# Editing a minibinder against the transcriptional activator Btr

The surface that the binder covered on Btr, a helix-turn-helix transcriptional activator from Gammaproteobacteria, was largely helical, with nonpolar side chains lying among charged and polar ones. The binder was a helical miniprotein of 63 residues.

Target sequence: MMLSLLQRHAAVPIAGKPGKEHRAVTLAKELLQAHLAAPPSLEELAAAVNLSPFHFARVFRRATGMPPHTWLMQQRIARARALLQGGCLPLEVATQLGFADQSHLSRQFKQVYGVGPGAYRSARQLPGS

Starting binder sequence: MTKREFAEAWLAYIDEALEAGELEEARARAADLYPWLPDGDPVKRFFKDEFERRYRAAKRRFA

Here is the predicted structure of the unmutated complex.
């Protein structure tokens, strides 16, 4: 009786659900990062982590502070910056990362970095930039 | 489940927040799904229009 009460109090706040939810978010991030150009759908991500789509989206937002697709877009834009710094052309970047077209990349990139990908790439390629 | 049926189920999920007056949570629930919907599919416009209508009605009721 006494051990049962202590186990009950100890078990309620700590053990089962946070560990599963943490692993679900970790796997979802890995899947999104591995497939930036052609990511799984929301339903496929949820199924892969054994959660309903509603539950998955809520858990992901709670853990990361943002919706899954917003997080995916941030990963694409961070990768785009690295590719441009390495000399890739904006069209190549858009294709490699699954943007609909170069205009789509330009809008999303400019929203984050204040300049278009072409301007960003040219500035990084100039001496003294 | 069809894409339309899935979007309708998601709208019902959003309504739970709207009926509680949780306007910020309702917007977050919409944002969880909306970008995944294909741009060329009529379901995306259906979802956007239905969310905006329900959100405006709730905003008048609670704000």
């Amino acid at each position: 009786m006494m051990l049962s009460l202590l186990q009950r109090h100890a078990a309620v706040p700590i053990a089962g659900k946070p560990g599963k939810e943490h692993r679900a978010v970790t796997l979802a991030k890995e899947l999104l990062q591995a497939h930036l150009a052609a990511p799984p759908s929301l339903e496929e991500l949820a199924a892969a982590v054994n959660l309903s789509p509603f539950h998955f989206a809520r858990v992901f937002r709670r853990a990361t502070g943002m919706p899954p697709h917003t997080w995916l877009m941030q990963q694409r834009i961070a990768r785009a910056r690295a590719l441009l710094q390495g000399g890739c052309l904006p069209l190549e970047v858009a294709t490699q990362l699954g943007f609909a077209d170069q205009s789509h990349l330009s809008r999303q990139f400019k929203q984050v970095y204040g300049v278009g990908p072409g301007a960003y790439r040219s500035a990084r390629q100039l001496p003294g930039s | 489940m069809t894409k339309r049926e899935f979007a309708e189920a998601w709208l019902a999920y959003i309504d739970e927040a709207l009926e509680a007056g949780e306007l910020e949570e309702a917007r977050a629930r919409a944002a969880d799904l909306y970008p995944w919907l294909p741009d060329g599919d009529p379901v995306k416009r259906f979802f956007k229009d239905e969310f905006e209508r329900r959100y405006r009605a709730a905003k008048r009721r609670f704000a």

All structures and effects described here were computed, not measured by experiment. Each design was made from the best one so far, called the parent.

## Design 1: F6L and D39E

In the starting binder, Phe6 of helix 1 rested against the target's Glu43 and Pro53, while Asp39, in a loop, made no lasting contact. The complex with the F6L/D39E variant was predicted to be tighter than the starting one, and this design became the parent.

Leu6 touched only the target's Glu43, and the binder's Glu39 stayed clear of the interface. A smaller aliphatic side chain may have fitted more easily, but the contacts did not explain the gain, and neither edit was tested alone.

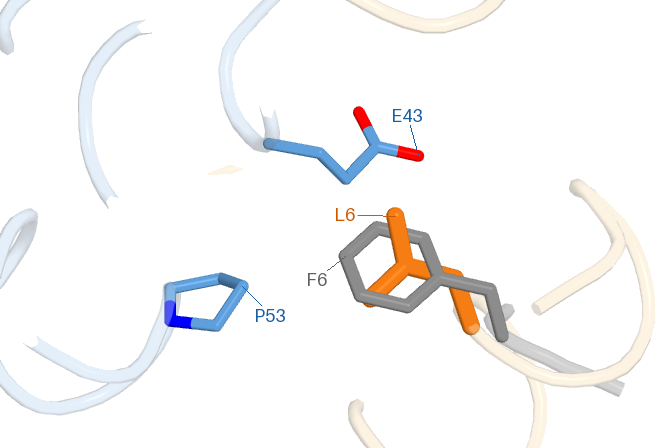
F6L beside target Glu43 and Pro53, with the old side chain in gray, the new one in orange and target residues in blue. Dashes in these pictures mark polar contacts in a single prediction; the discussion ignores those that don't recur across predictions.

## Design 2: W36T

The binder's Trp36, in helix 2, lay against the target's Ser41, Leu42, Leu45, Pro68 and His69. W36T was a large predicted loss for binding, and the parent was kept.

The variant could not be placed reliably on the target. Threonine, short and branched, probably left bare much of the surface that the indole ring had covered.

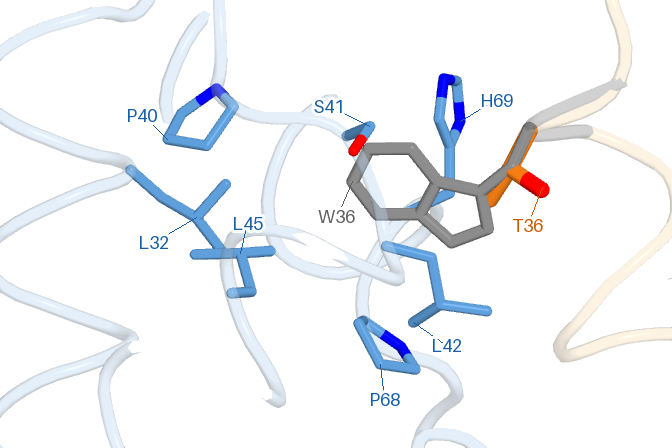
W36T overlaid on the parent's pose, with target residues including Leu42, Leu45, Pro68 and His69.

## Design 3: P35F

P35F replaced the neighbouring proline of helix 2, which touched the target's His69. Its computed consequence was that binding worsened sharply, and the edit was dropped.

Phe35 still reached that histidine, but the binder's Trp36 lost its contact with the target's Ser41. The bulkier ring, or the removal of proline's backbone constraint, may have shifted the tryptophan.

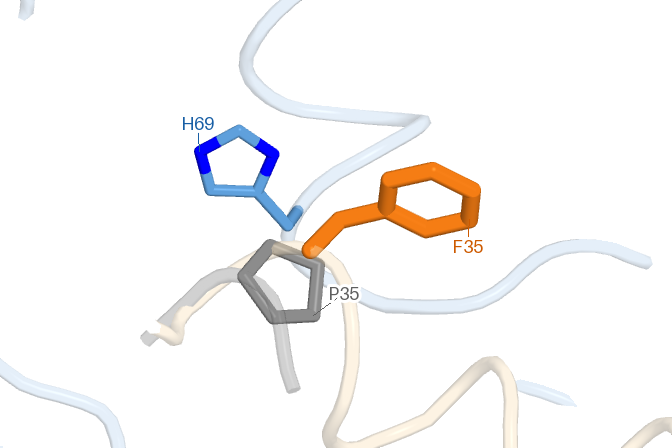
P35F beside target His69.

## Design 4: W36K

W36K put lysine in place of the tryptophan that covered the target's patch around Leu42, Leu45 and Pro68. Carrying it, the binder was expected to be far weaker than the parent, which was retained.

No dependable bound structure emerged. Lysine is long but narrow and charged, so together with W36T this suggested that the site favored a broad nonpolar face.

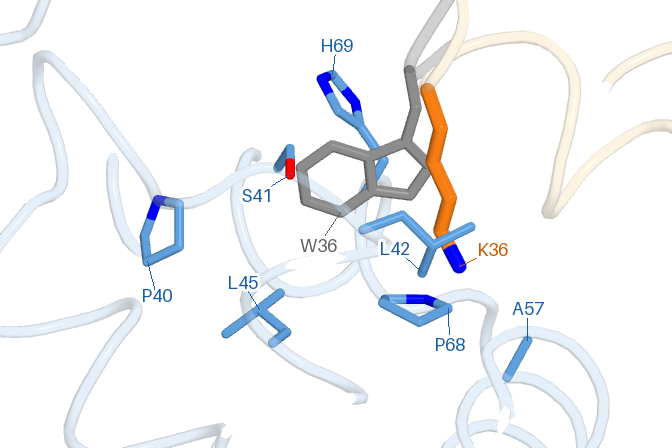
W36K overlaid on the parent's pose, with target residues including Ser41, Leu42, Leu45 and Pro68.

## Design 5: D32T and L33F

In binder helix 2, Asp32 lay against the target's Ala57 and Arg61 and formed a salt bridge with the arginine. The binder's Leu33 only grazed the target's Leu42. In the model, the D32T/L33F variant seemed to bind much less strongly than the parent, and both edits were discarded.

Its position on the target was uncertain. Threonine lacks the charge needed for the salt bridge, although crowding by the new phenylalanine could also have contributed.

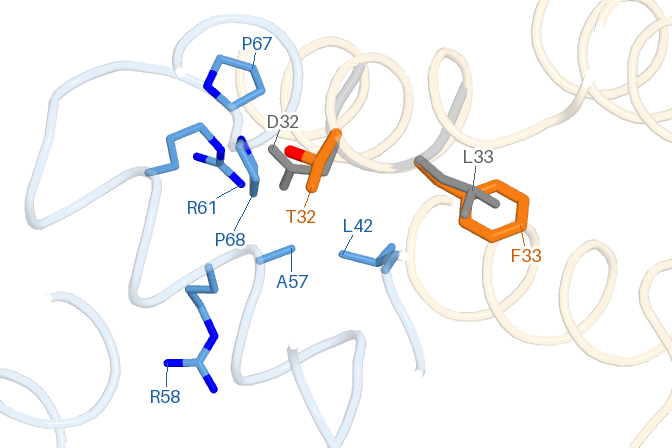
D32T and L33F overlaid on the parent's pose, with target residues including Leu42, Ala57 and Arg61.

## Design 6: E25Y

Glu25, in binder helix 2, also formed a salt bridge with the target's Arg61. The complex with the E25Y variant was predicted to be far looser than the parent's, so the glutamate stayed.

The modelling settled on no clear arrangement. Because this edit stood alone and exchanged a carboxylate for a neutral ring, it pointed to the value of pairing charges here.

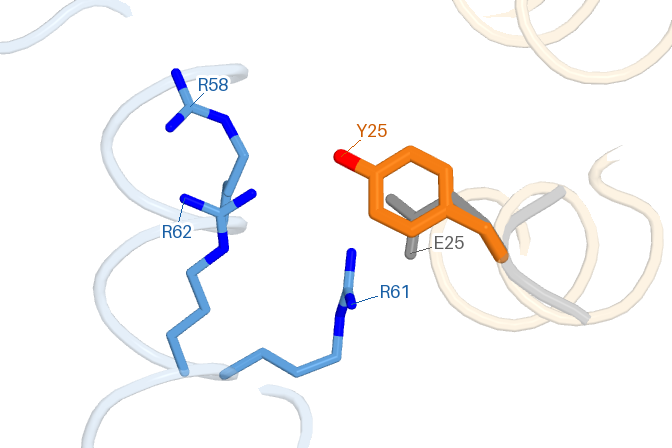
E25Y overlaid on the parent's pose, near target Arg58, Arg61 and Arg62.

## Design 7: Y13M and F62H

Tyr13 of binder helix 1 leaned on the target's Phe54, whereas Phe62 of binder helix 3 had no persistent contact. Y13M with F62H was a predicted gain for binding, and both edits were carried forward.

Met13 kept the contact with Phe54. Elsewhere, the binder's Leu6 now reached the target's Pro53, and the binder's Arg29 met the target's Phe54 while coming close to the like charge of its Arg61. Flexible methionine may have let the helices settle more closely, though its effect was not separated from that of F62H.

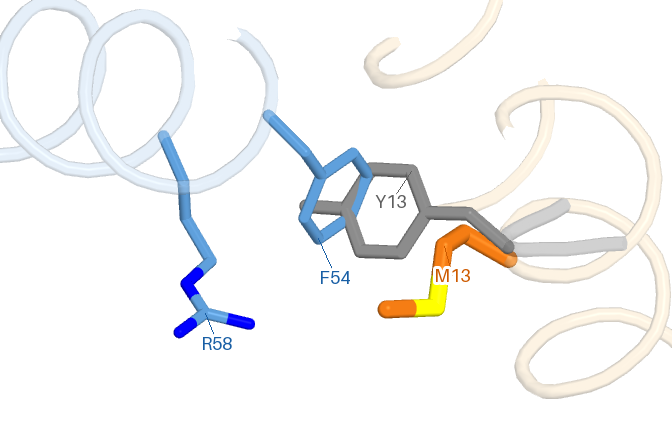
Y13M near target Phe54 and Arg58.

## Design 8: W10I and R29Y

Trp10 of binder helix 1 spanned the target's Leu42, Pro53, Phe54 and Ala57. Arg29 of binder helix 2 touched the target's Phe54 and sat near its Arg58 and Arg61. With W10I and R29Y, computed binding worsened greatly, and the parent stood.

No trustworthy pose was found. Isoleucine probably could not cover the same nonpolar stretch as tryptophan, but the tyrosine may have shared responsibility.

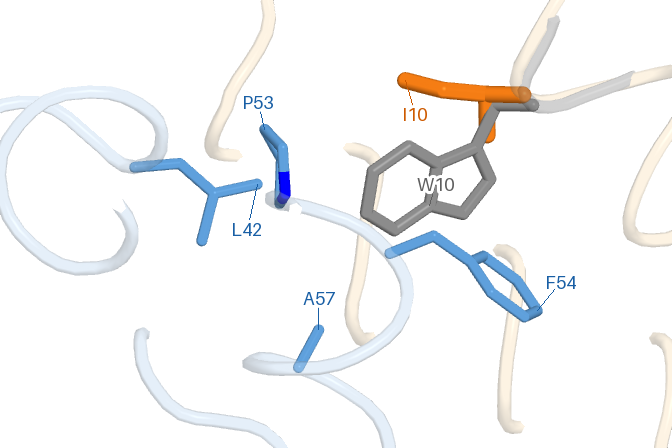
W10I overlaid on the parent's pose, with target Leu42, Pro53, Phe54 and Ala57.

## Design 9: K3H and R29F

Lys3 of binder helix 1 formed a salt bridge with the target's Glu43, and the binder's Arg29 rested on the target's Phe54. Carrying K3H and R29F, the binder was predicted to be much weaker than the parent, and neither edit was kept.

The new contacts could not be established. Histidine, mostly uncharged at neutral pH, probably weakened the salt bridge, and a rigid ring may have fitted poorly at position 29.

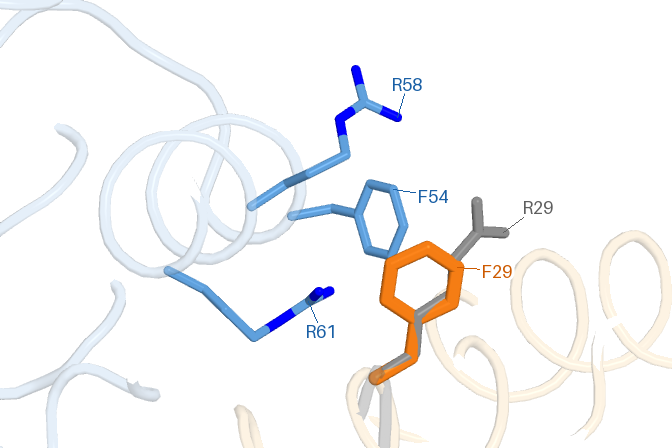
R29F overlaid on the parent's pose, with target Phe54, Arg58 and Arg61.

## Design 10: M13Y and W36T

M13Y restored the original tyrosine opposite the target's Phe54, while W36T removed the indole from the target's Leu42 and Leu45 patch. The modelled variant appeared to bind far less strongly than the parent and was set aside.

It had no well-defined placement. W36T had already been damaging in a binder containing Tyr13, so the missing tryptophan was the likely main cause.

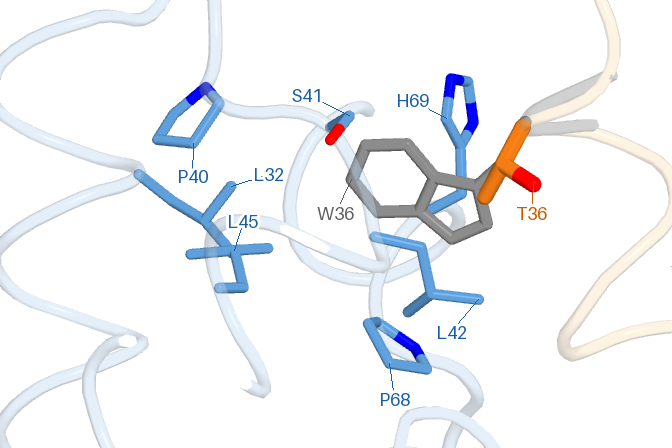
W36T overlaid on the parent's pose, with target residues including Ser41, Leu42, Leu45 and His69.

## Design 11: A28R and D32P

Ala28 and Asp32 of binder helix 2 both touched the target's Arg61, the aspartate also pairing with its charge. The complex with the A28R/D32P variant was computed to be much less tight than the parent's, and the edits were rejected.

No reliable structure was available to show why. The pair removed a negative charge and added a positive one beside a target arginine, and proline may also have distorted the helix.

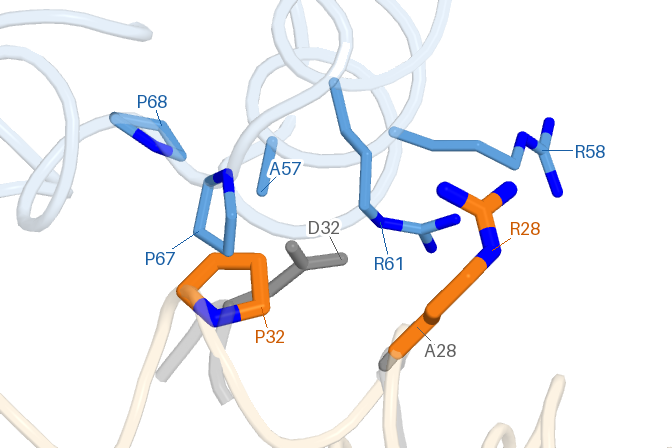
D32P and A28R overlaid on the parent's pose, with target residues including Ala57, Arg58 and Arg61.

## Design 12: K3Y and D32M

The binder's Lys3 and Asp32 formed salt bridges with the target's Glu43 and Arg61, respectively. K3Y with D32M was a heavy loss for predicted binding, leaving the parent unchanged.

The bound geometry was unresolved. Neither neutral replacement could form an ion pair, which plausibly explained the result, although the cost of each was unknown.

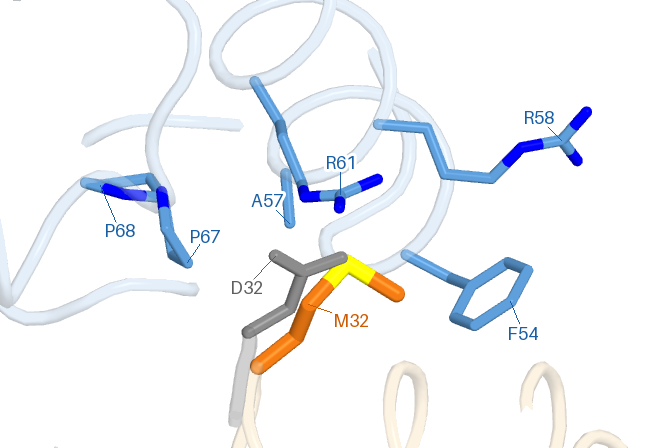
D32M with target residues including Ala57, Arg58 and Arg61.

## Design 13: R29V and D32L

On binder helix 2, Arg29 contacted the target's Phe54, and Asp32 the target's Ala57 and Arg61. When R29V and D32L made both positions aliphatic, modelled binding fell steeply, and the parent was kept.

The variant found no convincing position. Any relief from removing a positive charge near the target's arginines was apparently outweighed, perhaps by the lost aspartate or by valine's poor fit to a helix.

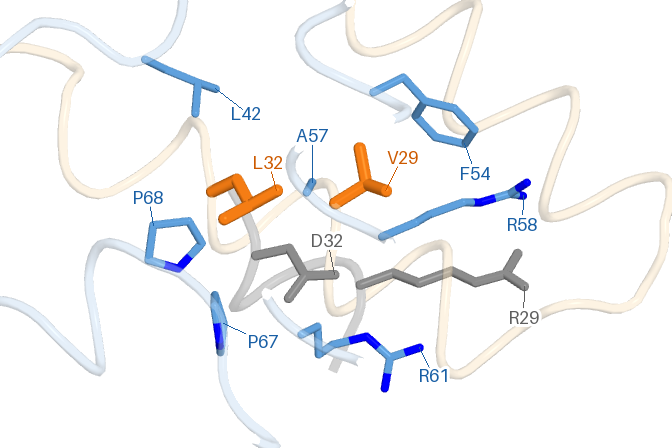
D32L and R29V with target residues including Phe54, Ala57, Arg58 and Arg61.

## Design 14: R29Q

R29Q changed only the binder arginine that lay on the target's Phe54, close to its Arg58 and Arg61. Carrying this edit, the binder was predicted to be stronger than the parent, and it became the new parent.

Gln29 preserved the Phe54 contact without the positive charge, and the binder's Glu25 gained a salt bridge with the target's Arg62. Glutamine probably eased repulsion while remaining polar, flexible and suited to a helix. Tyrosine, phenylalanine and valine had also removed the charge, but each had come with a second edit that obscured its own effect.

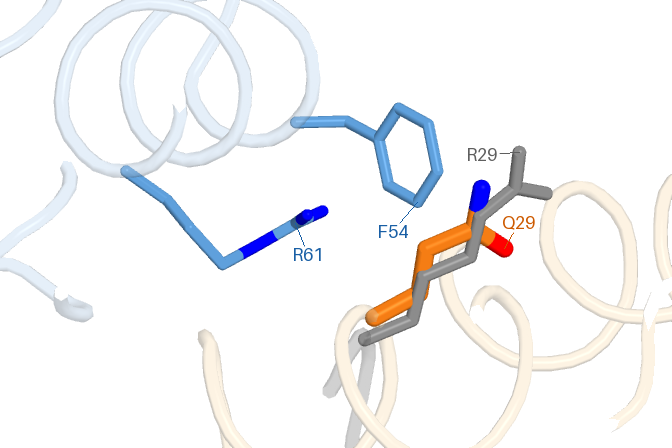
R29Q beside target Phe54 and Arg61.

## Design 15: W10F and M13E

The binder's Trp10 and Met13 both met the target's Phe54, with the tryptophan extending to its Leu42, Pro53 and Ala57. By prediction, the W10F/M13E variant bound far less strongly than the parent, and it was not carried forward.

Its contacts could not be assigned with confidence. A smaller ring may have covered too little, and glutamate would be costly to strip of water against a nonpolar side chain.

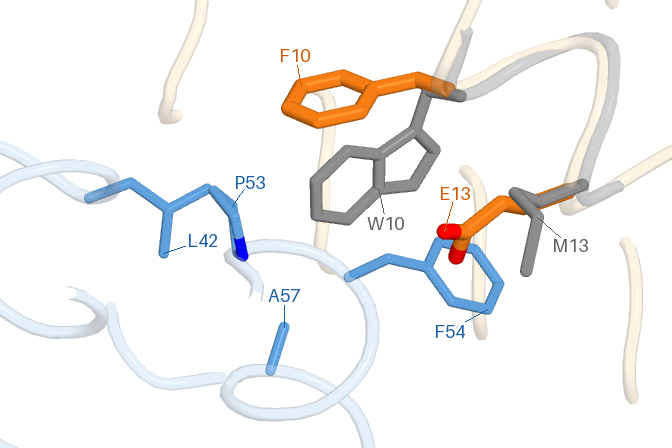
W10F and M13E overlaid on the parent's pose, with target Leu42, Pro53, Phe54 and Ala57.

## Design 16: A12R and E16R

Ala12 and Glu16 of binder helix 1 made no consistent contact with the target. The complex with the A12R/E16R variant was predicted to be far weaker than the parent's, and both edits were dropped.

There was no credible pose, and the parent's contacts offered no explanation. The added positive charge might have repelled the arginine-rich target surface or disturbed the binder's own fold.

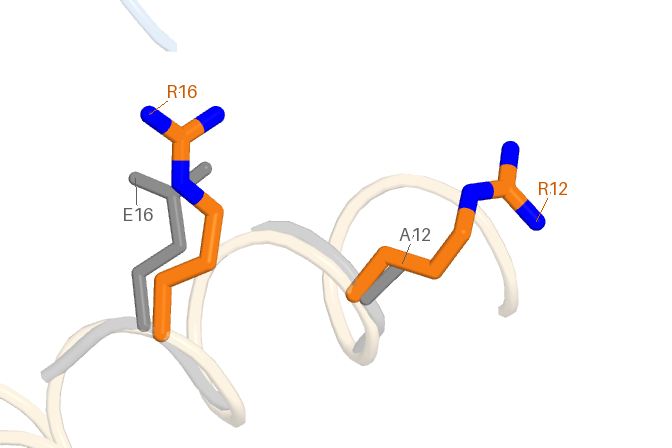
E16R and A12R overlaid on the parent's pose, with no target residue close enough to be drawn.

## Design 17: F46W

Phe46 of binder helix 3 had no stable contact with the target. F46W was roughly neutral for predicted binding, and the parent was retained.

Trp46 likewise stayed out of the interface, which was probably why the larger ring made little difference.

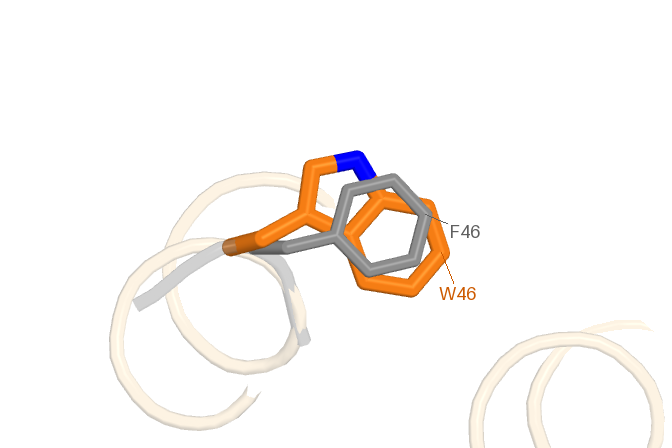
F46W, with no target residue close enough to be drawn.

## What the target favored

The best design was design 14, which carried F6L, Y13M, R29Q, D39E and F62H. It had a confidently modelled interface and was predicted to bind far better than the starting binder.

Final binder sequence: MTKRELAEAWLAMIDEALEAGELEEARAQAADLYPWLPEGDPVKRFFKDEFERRYRAAKRRHA

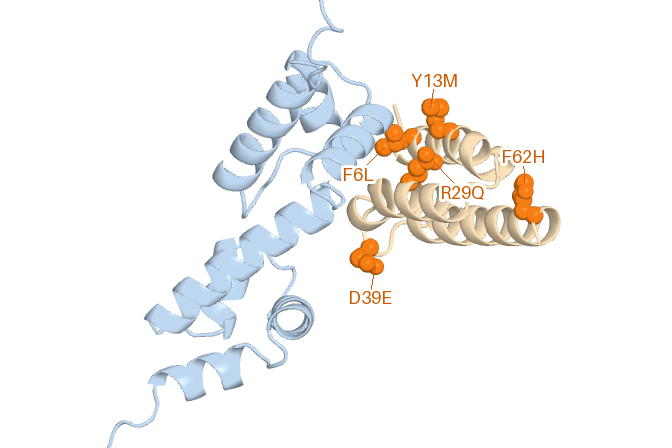
The final complex, with the target in pale blue, the binder in pale orange and side chains that differ from the start as orange spheres.

The predictions favored broad aromatic cover of the target's nonpolar surface. The clearest case was the binder's Trp36, with Pro35 beside it, over the target's Leu42, Leu45, Pro68 and His69. Paired edits suggested a similar role for the binder's Trp10 over the target's Pro53, Phe54 and Ala57, flanked on helix 1 by the nonaromatic hydrophobic residues Leu6 and Met13.

Around this core, the predictions favored complementary charge. The binder's acidic Glu25 and Asp32 faced the target's Arg61, with Glu25 also reaching its Arg62, and between them on helix 2 sat the small Ala28 and the neutral, polar Gln29. The binder's Lys3 paired with the target's Glu43. Of these, binder positions 3, 28 and 32 were changed only in combination, so their requirements were less certain.

The changes to avoid, by prediction, were shrinking either interface tryptophan, putting a bulky ring in place of Pro35, removing salt-bridge partners, and adding positive charge to the binder near the target's arginines.